The target was the growth inhibitor from Halobacteria, or possibly one domain of it.

Target sequence: MTYAQGSIVLVENPYAAGLRPVMIVSNPSRPYQGKQYTVAIVTTTERDEAIRLEADDLTEGAINVHPSFVNPWSVHEFEHTEIDRRVAQVSPDVIRAVANGIARYVEPSP

Starting minibinder sequence: GVEAVFERLREAAAEAAGGDEELLERYQEMIEGIKQKAEEKGIESEEELLEFLLEAASFDLDELADILKVMFQ

Predicted complex (target, then binder):
Amino acid sequence: MTYAQGSIVLVENPYAAGLRPVMIVSNPSRPYQGKQYTVAIVTTTERDEAIRLEADDLTEGAINVHPSFVNPWSVHEFEHTEIDRRVAQVSPDVIRAVANGIARYVEPSP
Amino acid sequence: GVEAVFERLREAAAEAAGGDEELLERYQEMIEGIKQKAEEKGIESEEELLEFLLEAASFDLDELADILKVMFQ
Repeated sequence: MTYAQGSIVLVENPYAAGLRPVMIVSNPSRPYQGKQYTVAIVTTTERDEAIRLEADDLTEGAINVHPSFVNPWSVHEFEHTEIDRRVAQVSPDVIRAVANGIARYVEPSP
Repeated sequence: GVEAVFERLREAAAEAAGGDEELLERYQEMIEGIKQKAEEKGIESEEELLEFLLEAASFDLDELADILKVMFQ
């Protein structure tokens, strides 16, 4: 079973007790997709550059109803075995916004 | 030891909270969660723990980064 792009999943936090949400941003063309995933951090801390998630931005499931944010500059890898479960799916518009944010921070400097 | 670093971290957290009791409680919960993870990973020296705290702050524990600034000022 492979988690789809745009899944909000809970992972074991590598630096603190408990689980934390992350968003799968990698698509099926990623090498090793399904064994590993590229993710962006989901947090309740508001930052200007983050992608804000509202309840209407979820097509399935739920996350904490407080405003949540996806940080497109905070990109990490997790193994499939480090994912506890999927809790939500974001809309295609959110996937595009987060992908554009990631691209903004990795494009070549002028 | 390790506990000495956590004592300094808790002291810095109290200073960083600046008398805000809700913020202090949140900082204390975060610190205890970090301590639990450090124990699970078998971190036994001050040097290892300080490296772990810096990695944690970089990962996305923004409040930890603020507390570390106070601890190392």

Every structure and binding outcome described here was computed, and none was measured.

The first mutant, Lys37Glu with Phe59Ile, was expected to be a much weaker binder than the starting template and could not be placed reliably. Lys37, in the binder's second helix, had formed a salt bridge with target Glu12, hydrogen-bonded to the Asn13 backbone and lain along Pro14, Tyr15 and Ala16. Phe59, in the third helix, had rested against target Pro14, Tyr15, Arg20, Ile41 and His76. Charge reversal and loss of the ring were both plausible causes.

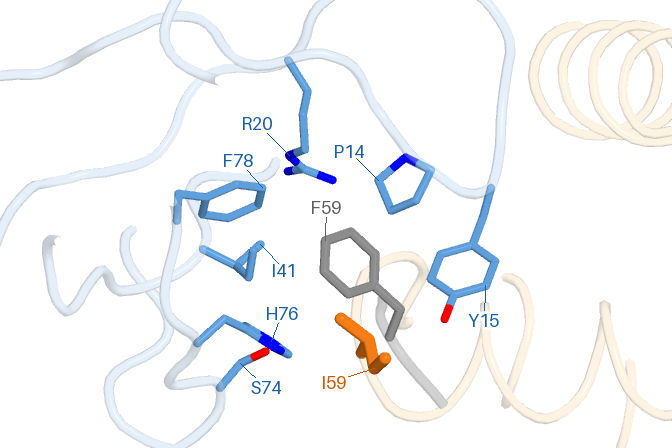
Phe59Ile beside target Pro14, Tyr15, Arg20, Ile41 and His76, with the old side chain gray, the new one orange and target residues blue. Dashes in these pictures mark polar contacts in a single prediction; only those that persist from model to model count as bonds in the text.

Leu61Asp, in the loop after the third helix, was predicted to strengthen binding and became the template. The leucine had only grazed target Tyr15, whereas the aspartate lightly touched target Thr45, Arg47, Asn71 and Trp73. A carboxylate probably suited this more polar, positively charged neighborhood.

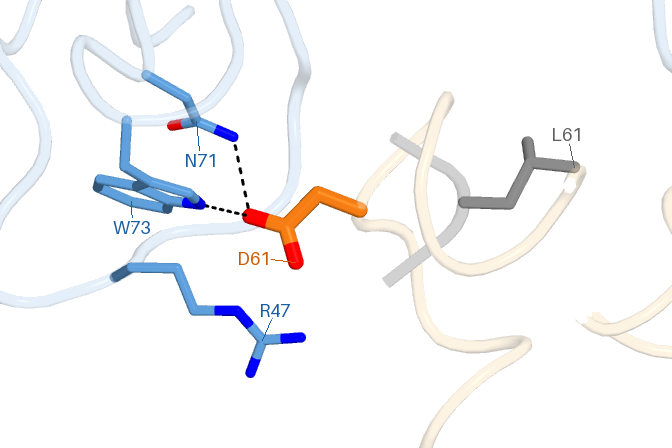
Leu61Asp near target Arg47, Asn71 and Trp73, with the old binder laid onto the new pose.

Glu55Arg with Phe59His was disfavored by the calculation, which found no dependable binding mode. Both third-helix residues had contacted target Tyr15, and histidine may have been too polar for the largely hydrophobic site of Phe59.

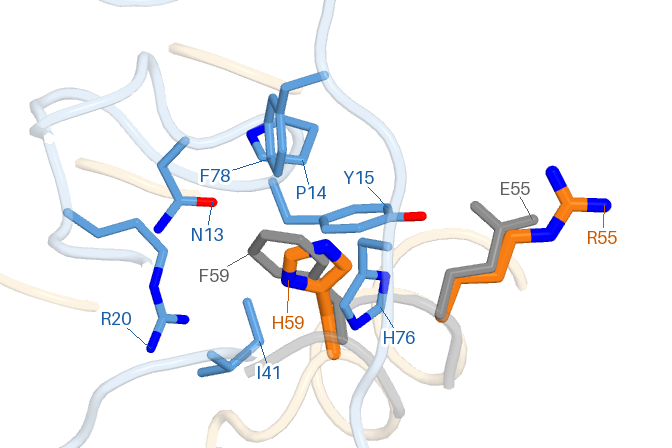
Phe59His and Glu55Arg with target Pro14, Tyr15, Ile41, His76 and Phe78.

Ile34Ala, Phe59Pro and Asp60Phe together were far inferior by the score, and the binder's position became uncertain. Ile34 had only brushed the target, but Asp60 had paired with target Arg20. Proline removed the ring at position 59 and may also have distorted the helix.

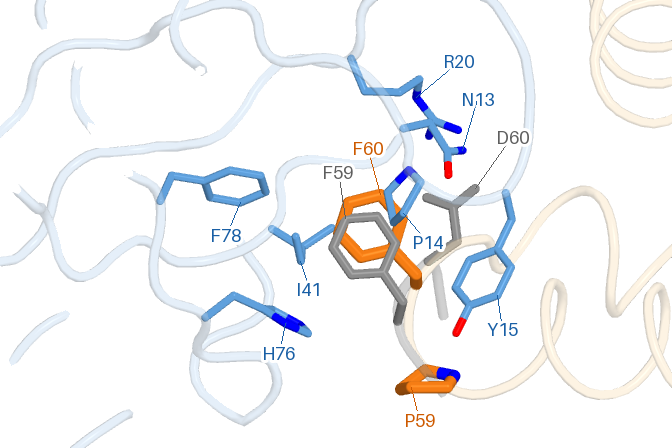
Phe59Pro and Asp60Phe with target Tyr15, Arg20, Ile41 and His76.

For Ile34Phe with Glu63Tyr, the predicted effect was negative. Phe34, in the second helix, pressed more closely on target Tyr15 and Ala16, while loop position 63 still made no lasting contact. Binder Asp61 gained contacts with target Thr43 and Thr45, but Gly33 and Lys37 lost their hydrogen bonds to the backbone of target Ala17 and Asn13. The bulkier ring may have displaced the helix.

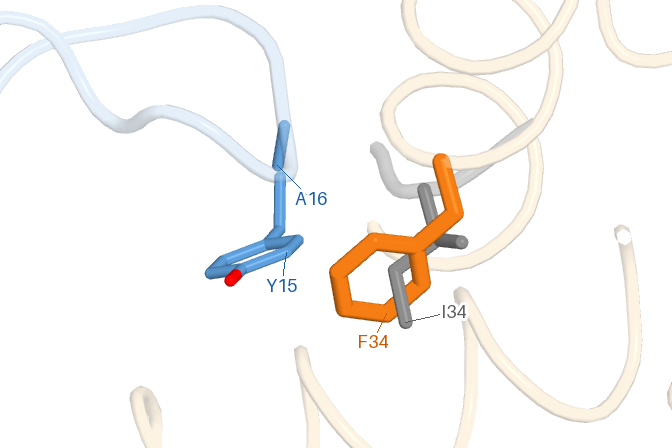
Ile34Phe beside target Tyr15 and Ala16.

Ile34Val with Ala65Pro was favored by the calculation and was carried forward. Valine touched target Tyr15 and Ala16 as lightly as isoleucine had, and position 65, in the fourth helix, stayed off the interface. Binder Asp62, however, gained hydrogen bonds to target Thr44 and the Thr45 backbone, possibly because the proline steadied the preceding loop.

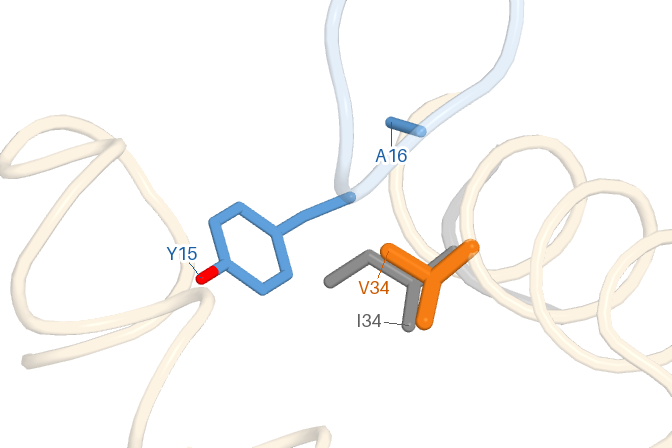
Ile34Val beside target Tyr15 and Ala16.

Glu55Gly with Ala56Ser was predicted to weaken binding greatly, leaving no credible complex. Both original residues had lain against target Tyr15. Glycine and serine offered its ring less nonpolar surface and tend to destabilize helices.

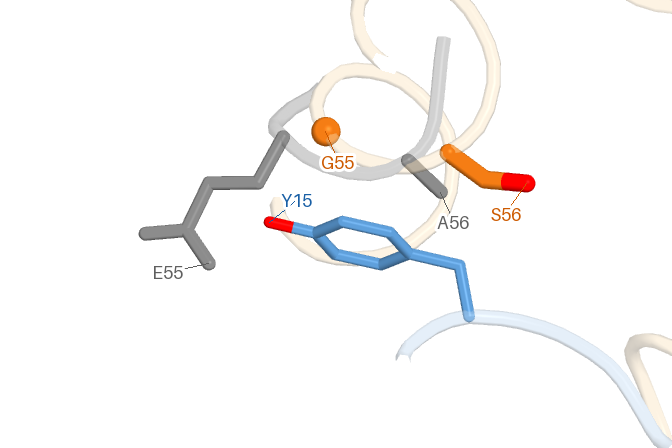
Ala56Ser and Glu55Gly beside target Tyr15.

Asp60Tyr with Asp62Asn was strongly disfavored by the calculation and yielded no trustworthy pose. Asp60 had paired with target Arg20, and Asp62 had hydrogen-bonded to the side chains and backbones of target Thr44 and Thr45. Asparagine, which swaps a charged acceptor for a donor, may have fitted that network poorly.

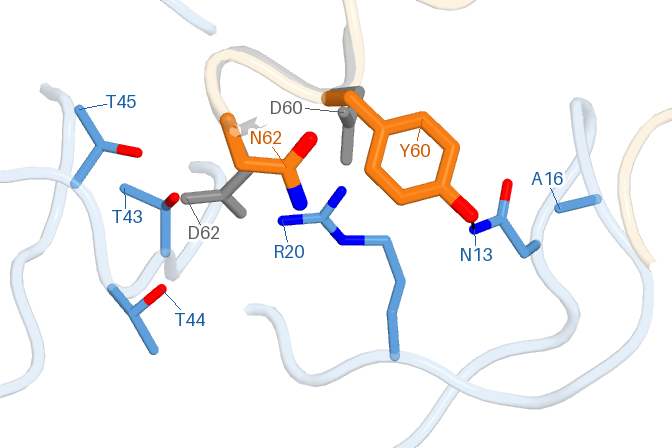
Asp62Asn and Asp60Tyr with target Arg20, Thr43, Thr44 and Thr45.

The mutant combining Phe52Pro, Glu55Asp and Asp60Glu was expected to be a far weaker binder, with no settled position. The acidic exchanges preserved charge but altered reach toward target Tyr15 and Arg20. Proline removed another Tyr15 contact and probably disrupted the third helix.

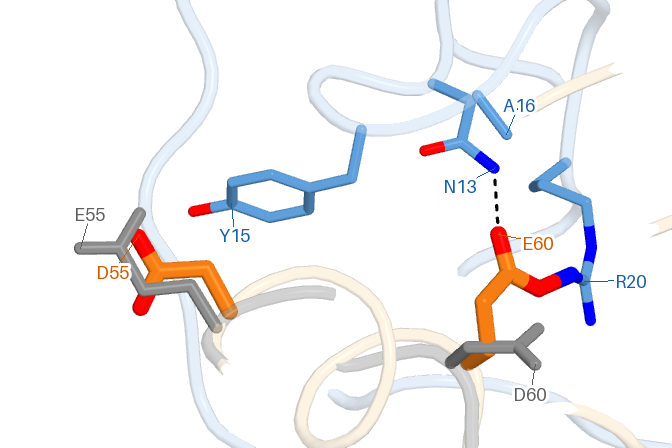
Asp60Glu and Glu55Asp with target Tyr15 and Arg20.

Phe52Ile, Glu55Gly and Ala56Ser were together far inferior by the score, again without a reliable pose. All three positions had contacted target Tyr15. The latter two substitutions had already fared badly as a pair, so little could be inferred about the isoleucine.

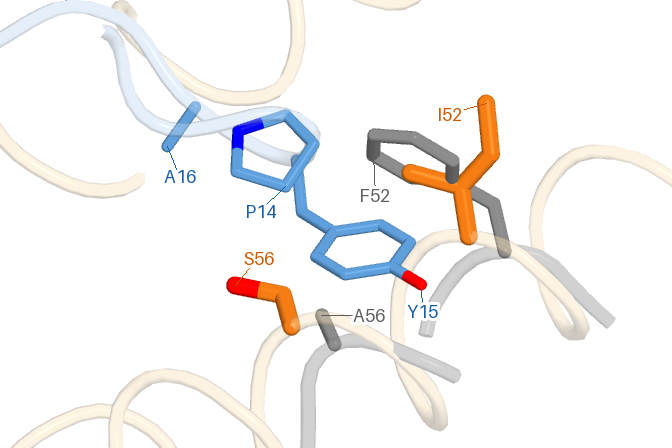
Ala56Ser and Phe52Ile with target Pro14, Tyr15 and Ala16.

In the second helix, Gln36Glu, Lys37Met and Lys41Arg had a negative predicted effect. Glu36 kept the contact with target Ala17, and Arg41 gained a hydrogen bond to the backbone of target Pro14. Met37 still lay on target Tyr15 and Ala16 but left Pro14 and, lacking an amine, lost the bond to Asn13. Binder Asp61 also lost a hydrogen bond to target Asn71, and the losses apparently outweighed the gain.

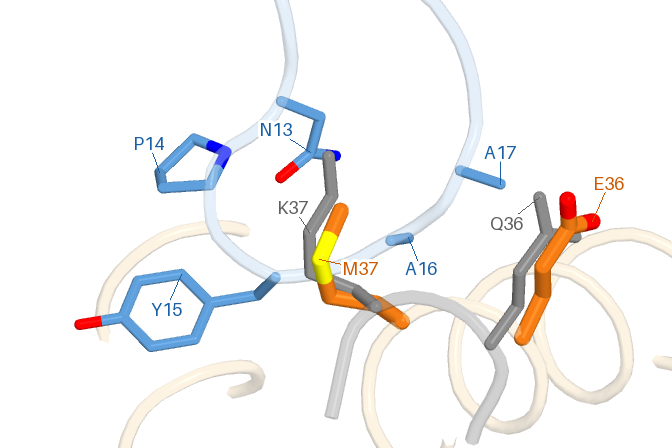
Lys37Met and Gln36Glu with target residues Asn13 to Ala17.

Lys37Gln with Asp60Trp was predicted to weaken binding severely, and no convincing complex emerged. The pair shortened and neutralized the side chain lying along target Pro14 to Ala16 and removed the salt bridge to target Arg20; their effects could not be separated.

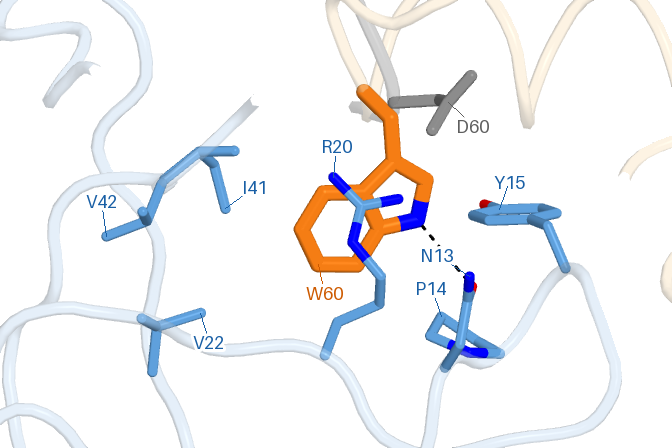
Asp60Trp with target Asn13, Pro14, Arg20, Val22 and Ile41.

The calculation heavily disfavored Phe52Leu, Phe59Thr and Asp62Ala and could not position the mutant with confidence. Two rings that had met target Tyr15 were gone, as was the carboxylate bonded to target Thr44 and Thr45, so both regions of the interface probably suffered.

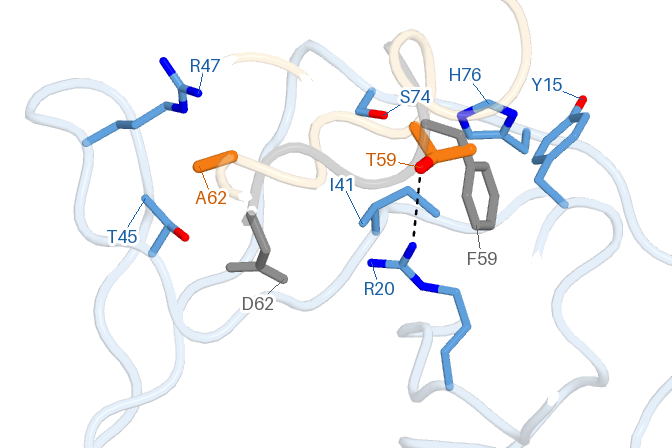
Phe59Thr and Asp62Ala with target Tyr15, Ile41, Thr45 and His76.

Asp60Trp, Asp61Glu and Asp66Glu gave a mutant inferior by the score. Trp60 traded the salt bridge for packing against target Asn13, Pro14, Arg20, Val22 and Ile41, with hydrogen bonds to Asn13 and Thr43. Glu61 kept the aspartate's links to target Arg47 and Asn71 and added Thr45 and Trp73, while position 66 made no persistent contact. However, binder Phe59 left target Arg20 and Asp62 lost hydrogen bonds to target Thr44 and Thr45, suggesting that the larger side chains displaced useful interactions.

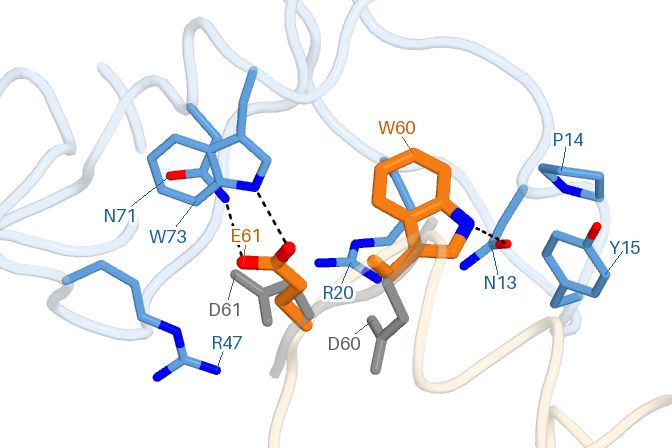
Asp60Trp and Asp61Glu with target Asn13, Arg20, Arg47, Asn71 and Trp73.

Lys37Asn, Glu55Tyr and Asp61Asn were expected to make a much weaker binder, whose placement was unresolved. Asn37 was probably too short to span target Pro14 to Ala16, Tyr55 added bulk beside target Tyr15, and Asn61 could not keep the salt bridge with target Arg47.

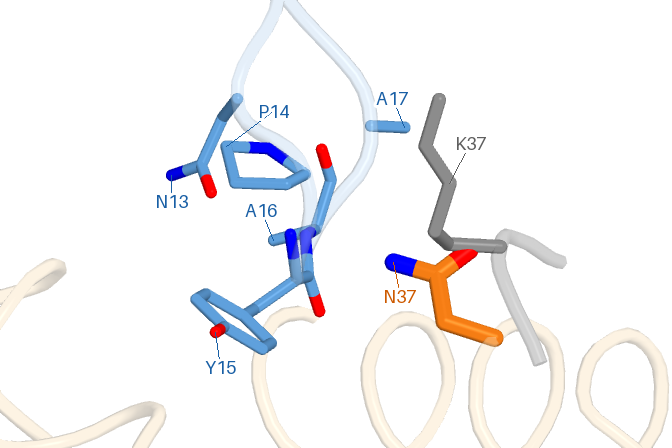
Lys37Asn with target residues Asn13 to Ala17.

For Asp60Phe, Glu63Ser and Lys69Glu, the predicted effect was strongly positive, and this mutant became the template. Phe60 gave up the salt bridge but packed against target Asn13, Tyr15 and Arg20, its backbone bonding to Arg20. Ser63 hydrogen-bonded to target Thr45 through both side chain and backbone, where glutamate had made no stable contact; position 69 remained off the interface. Binder Asp62 gained bonds to target Thr43, and Asp66 paired with target Arg47, although Lys37, Asp61 and Asp62 each lost a hydrogen bond. No substitution could be credited alone, but the earlier poor result with Phe60 probably reflected its partners, particularly Pro59.

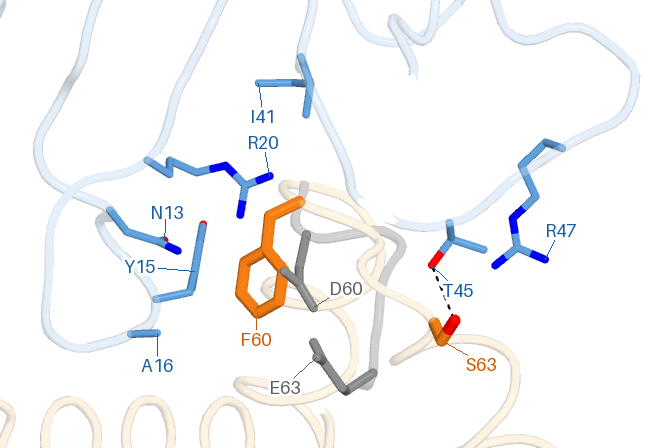
Asp60Phe and Glu63Ser with target Asn13, Tyr15, Arg20 and Thr45.

Glu29Lys, Leu54Lys and Ser58Leu were superior by the score and were retained. Positions 29 and 54 had no lasting target contact, and Leu58 merely skimmed target Ser74, as serine had. Binder Phe59 lost contact with target Phe78, and Phe60 lost its backbone bond to target Arg20. The contacts did not explain the gain.

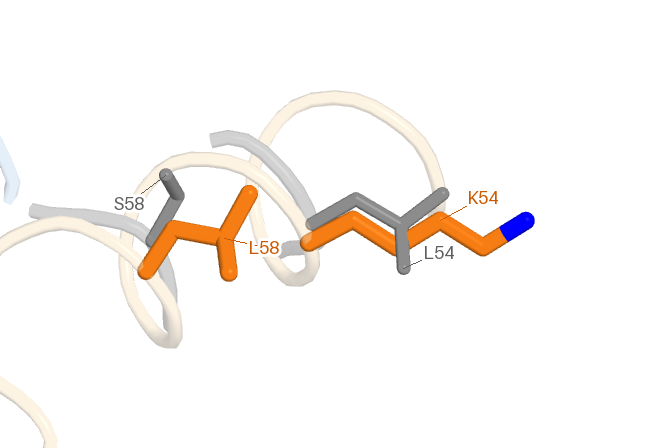
Ser58Leu and Leu54Lys, with no target residue close enough to be drawn.

Lys37Tyr was predicted to weaken binding markedly. Tyrosine packed against target Pro14, Tyr15 and Ala16 just as lysine had, while binder Phe60 lost a backbone hydrogen bond to target Thr43. This small change hardly accounted for the result; the charge or flexibility of lysine may have mattered.

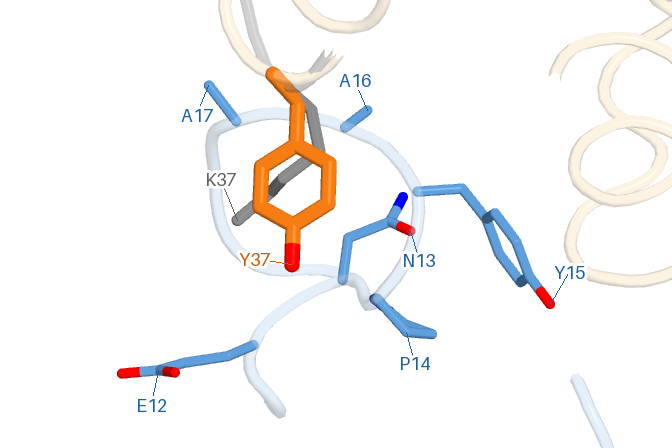
Lys37Tyr with target residues Glu12 to Ala17.

The best design was therefore the template carrying Glu29Lys, Ile34Val, Leu54Lys, Ser58Leu, Asp60Phe, Leu61Asp, Glu63Ser, Ala65Pro and Lys69Glu. It was expected to be a far stronger binder than the starting design, and its interface was predicted with confidence.

Best design sequence: GVEAVFERLREAAAEAAGGDEELLERYQKMIEGVKQKAEEKGIESEEELLEFLKEAALFFDDSLPDILEVMFQ

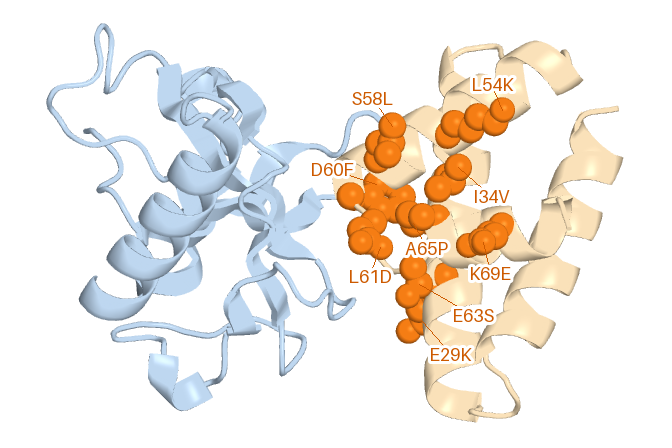
The whole final complex, with the target pale blue, the binder pale orange and side chains that differ from the start as orange spheres.

The predictions favored a binder that gripped two regions. Around the target's Asn13 to Ala17 loop, they favored Gly33 and Gln36 against Ala17, a long, positive Lys37 along Pro14 to Ala16, and Phe52, Glu55, Ala56, Phe59 and Phe60 around Tyr15, with the last two rings also reaching Ile41, His76 and Arg20. At the target's Thr43 to Arg47 stretch, they favored short polar side chains: Asp61 and Asp66 pairing with Arg47, Asp62 bonding to Thr43 and Thr44 and taking over the Arg20 salt bridge, and Ser63 bonding to Thr45.

The predictions disfavored replacing binder Lys37 and, though only in combined substitutions, removing the Phe52 or Phe59 ring, neutralizing Asp61 or Asp62, placing proline or glycine in the third helix, or introducing phenylalanine at position 34 or tryptophan at position 60. Additional contacts did not by themselves improve predicted binding when existing hydrogen bonds were lost.